Q: The target is 2-amino-4-hydroxy-6-hydroxymethyldihydropteridine pyrophosphokinase from Flavobacteriales.

Target sequence: MIFARIKLIFKFNILKKSIIYFSLGTNIGNRKFNLINCISRINKNIGKVEKISSIYKNPAIGFDGDFFFNCCIEVSSFLAVKDVLSGILSIEKEMGRTKRLANEYESRIIDIDIILFGNIIVNNKKLVIPHPRYRHRDFVLVPLLEINNKLEDPQSGQLISVFLDSIQKNKMIEKFDF

Starting minibinder: MTKEEVRKLLREALKKVEEKYGSEFYERHKKRFEELLDIVEEGEFEDPEFIARFLLMKLDQHLERVR

Here is the predicted structure of the unmutated complex.
Amino acid sequence: MIFARIKLIFKFNILKKSIIYFSLGTNIGNRKFNLINCISRINKNIGKVEKISSIYKNPAIGFDGDFFFNCCIEVSSFLAVKDVLSGILSIEKEMGRTKRLANEYESRIIDIDIILFGNIIVNNKKLVIPHPRYRHRDFVLVPLLEINNKLEDPQSGQLISVFLDSIQKNKMIEKFDF
Amino acid sequence: MTKEEVRKLLREALKKVEEKYGSEFYERHKKRFEELLDIVEEGEFEDPEFIARFLLMKLDQHLERVR
Repeated sequence: MIFARIKLIFKFNILKKSIIYFSLGTNIGNRKFNLINCISRINKNIGKVEKISSIYKNPAIGFDGDFFFNCCIEVSSFLAVKDVLSGILSIEKEMGRTKRLANEYESRIIDIDIILFGNIIVNNKKLVIPHPRYRHRDFVLVPLLEINNKLEDPQSGQLISVFLDSIQKNKMIEKFDF
Repeated sequence: MTKEEVRKLLREALKKVEEKYGSEFYERHKKRFEELLDIVEEGEFEDPEFIARFLLMKLDQHLERVR
């Protein structure tokens, strides 16, 4: 009995705690509230939210409902990559279903992307980490640098600030506080 | 924790801001304080305790910036 408890404590203590960076995006409804609600759900169901960036507004082509609010968050979690993926998909589904019942046109309220997951590299049909397109997205790089300006890309070994410097010129994204 | 308790905590914190810094200061920043209160009213919270900590943190950050 005592050895089984010691093994359980030992096993739990050696469980890998990972630092995860998410990018959150929303272009429907009360965008600020959608981000806050999503962050609250991540904190409850995925891991402890350690840092939250400002909101960044991205203009979109089309009607006035087509702009995005984006932010990034740093989360510490003991969940495996598969369970984190399953958890964020569940959050996206739950938030999207609530909006359908609220008489809105069917759409995805929230997009949750895993940008980095510690220093791991995943490349399969279901999941690519680091996120395959983040290195060219100012709406990801800018908020990431806000919350960790020393963050490195585990695949290239470069600081993510190098990626932002290589994106040409005009930053069209506007910063807001929550 | 309930939504009503979150609302009460934030309103009590804002009352203390006015007591500490005065009514002129409070009026100057009233738009920001109302924005934080609006977050409380917008919907249901799965984690009300997190929301309370988040809003109080945002209030503290604003005060550090402007005082």

A: Every structure and binding outcome here is computed rather than measured.

Q: The first round makes two substitutions in the binder's third helix, I51M and M57L. What happens?

A: The pair comes out ahead in the prediction and becomes the working design. Binder Ile51 rests against target Ser40, whereas Met51 reaches target Phe33 and Ile36. Leu57 meets target Ile52, where Met57 has no stable partner. The binder also shifts, and its Glu42 gains a salt bridge to target Lys32. Added hydrophobic contact plausibly helps, but neither substitution can be credited alone.

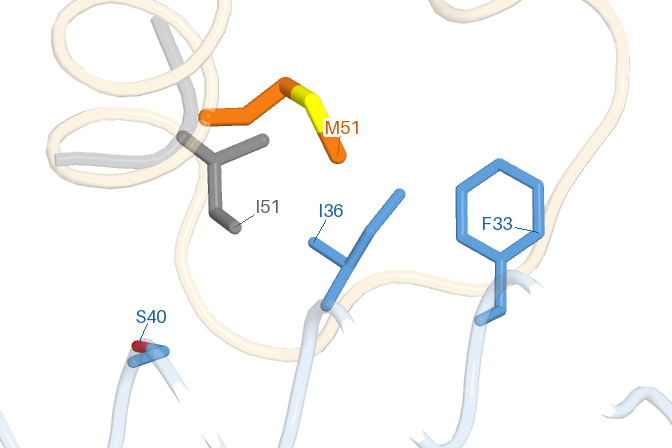
I51M beside target Phe33, Ile36 and Ser40, with the old side chain gray, the new one orange and target residues blue. These views use one predicted model apiece and draw its polar contacts as dashes; the text goes by what most predictions agree on, which may be fewer bonds.

Q: What about E44D, in the loop between the binder's second and third helices?

A: It is a far poorer predicted binder, so Glu44 stays. The shorter aspartate forms a salt bridge with target Arg41, but binder positions 44 and 46 both lose their backbone hydrogen bonds to target Asn37, and the bridge to target Lys32 goes too. One new charge pair apparently cannot make up for unseating the loop.

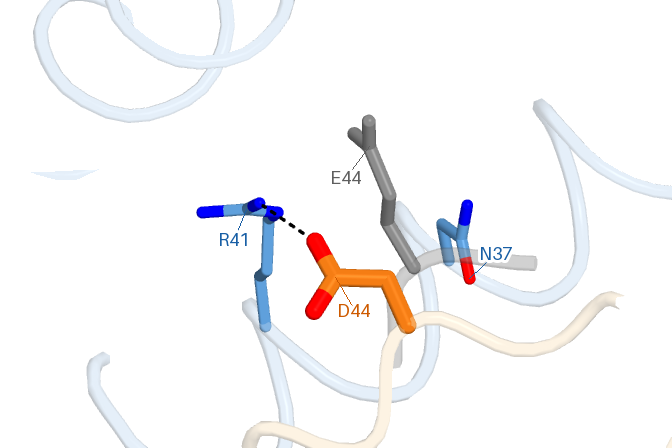
E44D with target Asn37 and Arg41, the old binder laid onto the new pose.

Q: How does F54Y, in the third helix, fare?

A: It comes out behind in the prediction. Tyrosine touches the same hydrophobic target residues as phenylalanine: Ile36, Ile52 and Phe178. Elsewhere, binder Arg32 loses its hydrogen bond to the target's Phe178 backbone, and binder Lys58 its salt bridge to target Asp177. The added hydroxyl may be awkward to accommodate in such a nonpolar patch.

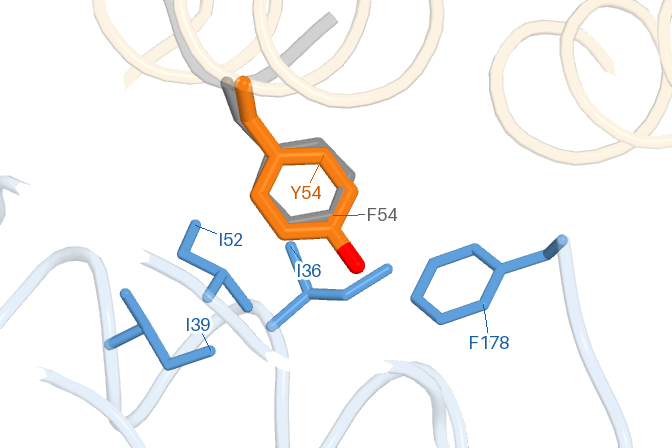
F54Y among target Ile36, Ile39, Ile52 and Phe178.

Q: And E44G in the loop, together with F50Y in the third helix?

A: That variant falls far behind in the prediction, with no reliable placement on the target. In the working design, Glu44 makes its backbone bond to target Asn37, and Phe50 lies against target Ile39, Ser40 and Asn43. Glycine could loosen the loop, or the hydroxyl could crowd the ring's site, but this round cannot separate the two.

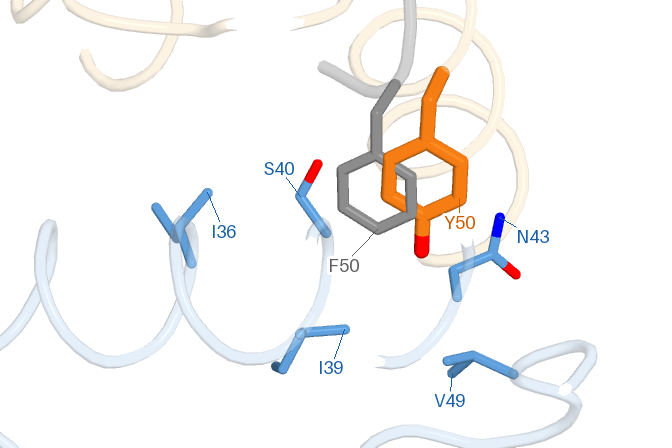
F50Y with target Ile36, Ile39, Ser40, Asn43 and Val49.

Q: What comes of pairing E42K, in the second helix, with F54V?

A: The result is a much poorer predicted binder, whose position is too uncertain for reading contacts. Lysine puts a positive charge where binder Glu42 pairs with target Lys32, and valine offers much less surface than the ring spanning target Ile36, Ile52 and Phe178. Either change, or both, could be responsible.

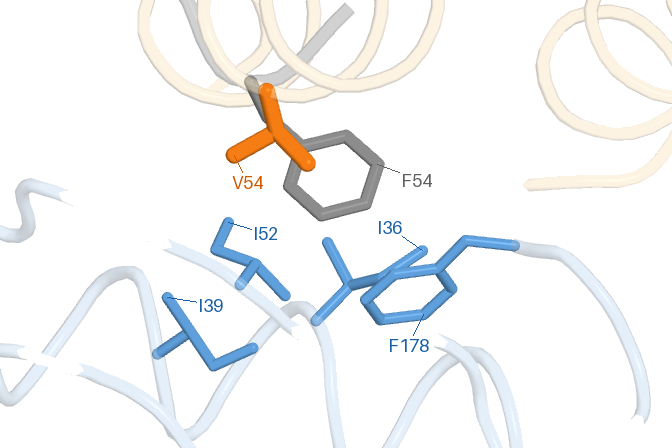
F54V with target Ile36, Ile39, Ile52 and Phe178.

Q: Suppose the only substitution is E42Y?

A: It is a poorer predicted binder. Binder Glu42 both pairs with target Lys32 and leans on target Phe33, while tyrosine keeps no lasting contact with either. An aromatic neighbour evidently does not guarantee stacking, and the neutral ring cannot replace the salt bridge.

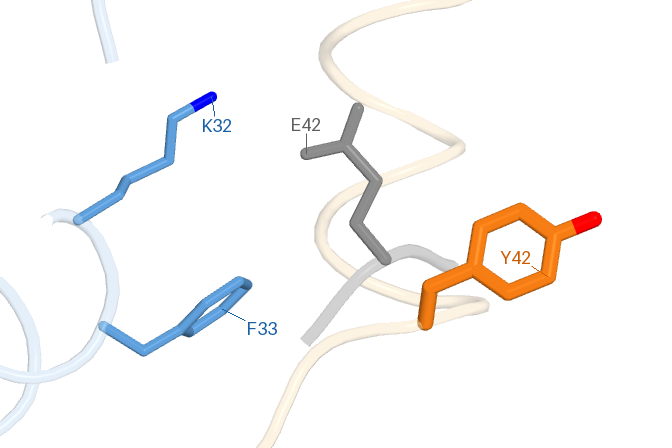
E42Y near target Lys32 and Phe33.

Q: What does F54Q do on its own?

A: It lands far behind in the prediction, and no dependable binding arrangement emerges. Glutamine offers a flexible, polar side chain to the target's Ile36, Ile52 and Phe178 in place of a flat, nonpolar ring. Since nothing else changes, this suggests that binder Phe54 is a hydrophobic anchor.

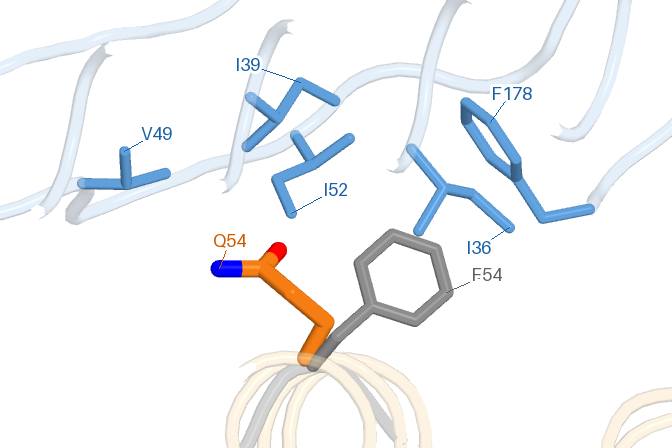
F54Q laid onto the earlier design's pose, with target Ile36, Ile39, Val49, Ile52 and Phe178.

Q: How about two serines, E42S in the second helix and R53S in the third?

A: Together they make a far poorer predicted binder. Ser42 still touches target Phe33 but gives up the salt bridge to target Lys32. Binder Arg53 only grazes target Asn43, and Ser53 finds no regular partner. Binder Leu57 also leaves target Ile52, and binder Glu46 loses its hold on target Asn37. The disturbance spreads beyond the substituted sites, and its cost cannot be assigned to one serine.

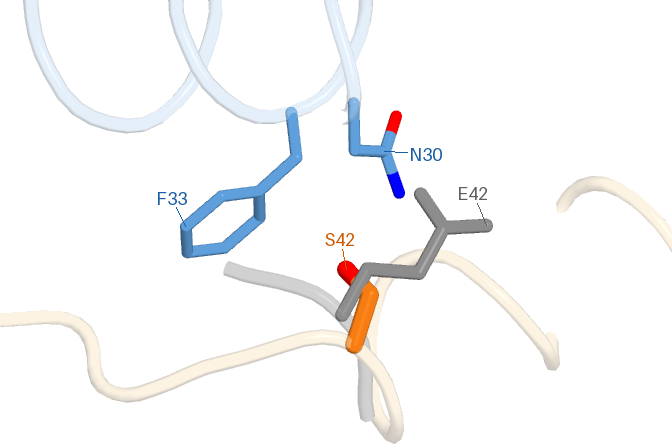
E42S with target Asn30 and Phe33, the old binder laid onto the new pose.

Q: What is the effect of K58Q, in the third helix?

A: It comes out about level in the prediction, and the working design keeps Lys58. The lysine hydrogen-bonds to the backbone of target Ile52 and Ser53 and pairs with target Asp177. Glutamine trades all this for contact with target Phe178, while binder Glu46 loses its backbone bond to target Asn37. The new packing may compensate, or these polar contacts may be worth little in competition with water.

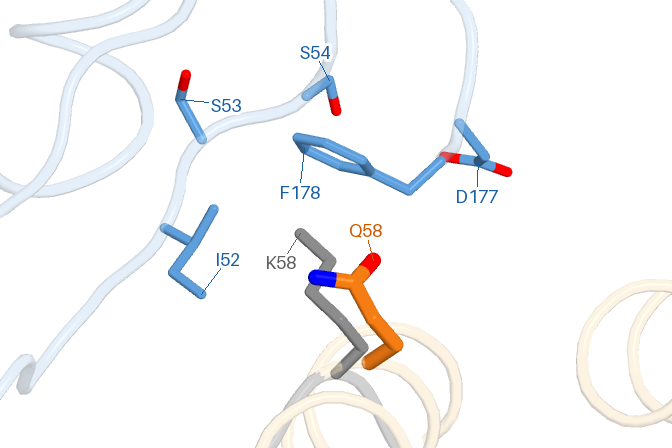
K58Q with target Ile52, Ser53, Ser54, Asp177 and Phe178.

Q: And I39L, in the binder's second helix?

A: This is a better predicted binder, and it becomes the working design. The isoleucine touches target Phe33 and Phe178; leucine keeps both and adds target Lys32 and Ile36. The two side chains are the same size, but leucine branches farther from the backbone, which seems to fit this surface more fully.

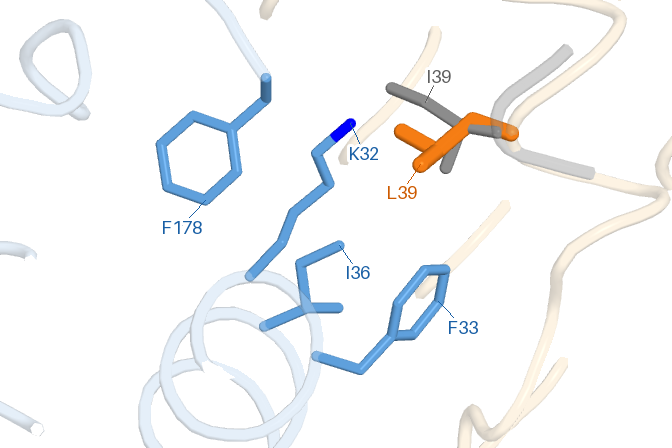
I39L with target Lys32, Phe33, Ile36 and Phe178.

Q: Back in the loop, what happens with E44W?

A: The prediction puts it far behind. In the working design, Glu44 touches target Phe33 as well as making its backbone bond to target Asn37. Tryptophan lies against target Phe33 and Ile36 but lacks that bond. Binder Leu39 and Glu42 both lose contact with Phe33, and the bridge to target Lys32 breaks. The bulky ring appears to gain its place at its neighbours' expense.

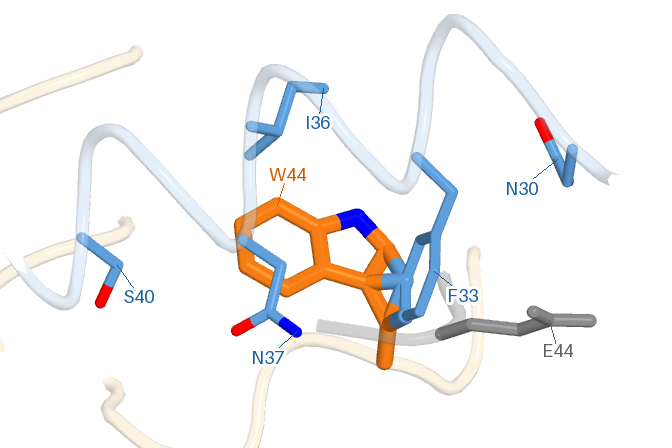
E44W with target Asn30, Phe33, Ile36, Asn37 and Ser40.

Q: What if E44A is combined with F50K?

A: The combination is a far poorer predicted binder and settles into no trustworthy pose. Alanine removes most of the loop side chain that meets target Phe33. Lysine brings a flexible, charged chain to where binder Phe50 covers target Ile39, Ser40 and Asn43. Both are plausible costs, and their shares are unknown.

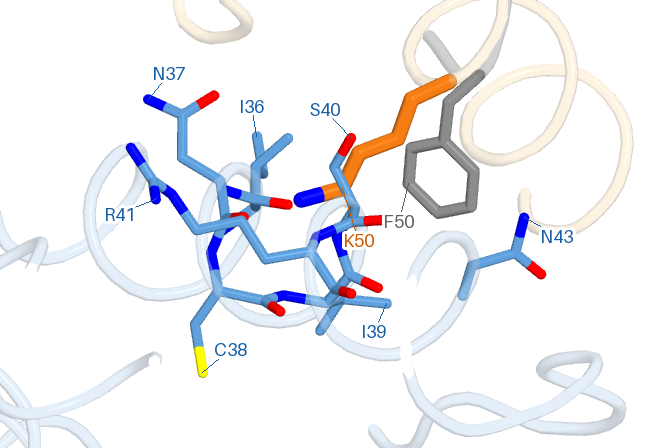
F50K laid onto the earlier design's pose, with target residues including Ile39, Ser40, Arg41 and Asn43.

Q: How does the loop substitution E46D compare?

A: It comes out behind in the prediction. Like glutamate, aspartate touches target Asn37, makes a backbone hydrogen bond to it and pairs with target Arg41, so its own contacts do not explain the result. Elsewhere, binder Glu44 leaves target Phe33, and binder Lys58 loses its links to target Ser53 and Asp177. Perhaps keeping the salt bridge with a shorter side chain strains the wider fit.

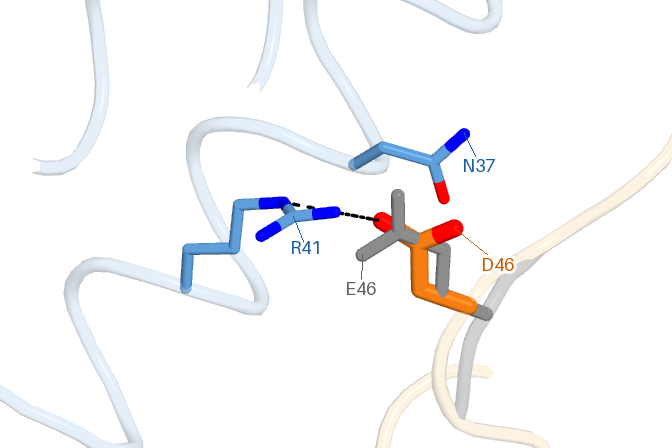
E46D beside target Asn37 and Arg41.

Q: And E46K at the same position?

A: That gives a much poorer predicted binder. The salt bridge to target Arg41 and the backbone bond to target Asn37 disappear, leaving the lysine just brushing Asn37. Repulsion between lysine and arginine is a likely contributor.

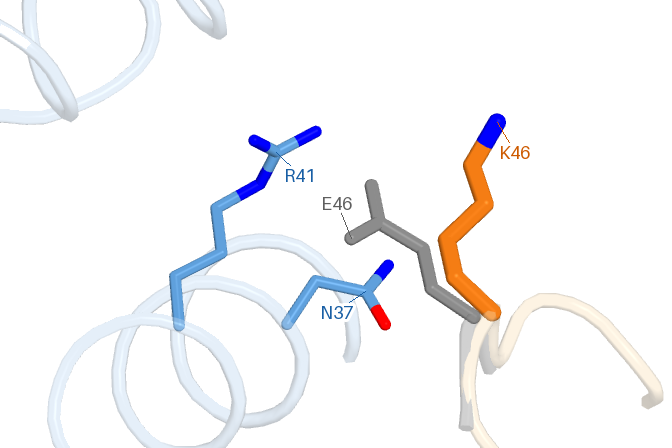
E46K beside target Asn37 and Arg41.

Q: What does R53Y do in the third helix?

A: It comes out ahead in the prediction and joins the working design. Binder Arg53 makes only glancing contact with target Asn43, whereas Tyr53 hydrogen-bonds to the backbone of target Val49. Binder Lys58 also gains packing against target Ile52. The rigid ring may hold its hydroxyl within reach of the target's backbone, putting a little-used position to work.

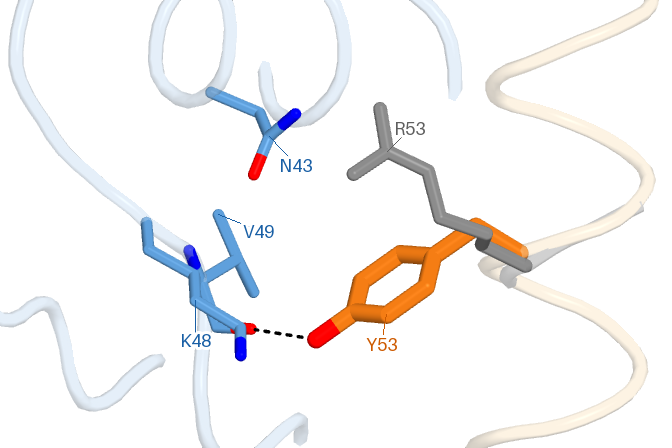
R53Y with target Asn43, Lys48 and Val49.

Q: Which design is best overall?

A: The one carrying I39L, I51M, R53Y and M57L. It is a far better predicted binder than the starting design, and its interface is modelled with confidence.

Its sequence is: MTKEEVRKLLREALKKVEEKYGSEFYERHKKRFEELLDLVEEGEFEDPEFMAYFLLLKLDQHLERVR

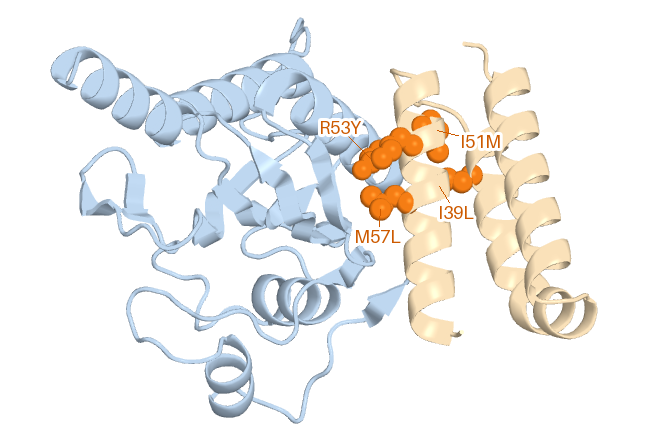
The whole final complex, with the target pale blue, the binder pale orange and side chains that differ from the start as orange spheres.

Q: What does this target want from a binder?

A: The predictions favor close hydrophobic cover of target Phe33, Ile36, Ile52 and Phe178. Binder Phe54 is central, with Leu39 alongside it, and Met51 and Leu57 are supported as a pair. Binder Phe45 and Phe50 add aromatic contacts, though Phe45 is never varied and Phe50 changes only together with position 44.

Around that core, they favor binder Glu42 facing target Lys32, Glu46 facing target Arg41, and Glu44 in a loop that hydrogen-bonds to target Asn37. Tyrosine suits binder position 53, where it reaches the target's Val49 backbone. Binder Arg32 and Lys58 pair with target Asp177, although glutamine does about as well at 58.

The changes to avoid, by these predictions, are added polarity at binder position 54, loss of the acid at 42, a shorter or much bulkier side chain at 44, and a shorter or positive one at 46. Even a new contact can leave a design behind when its neighbours lose theirs.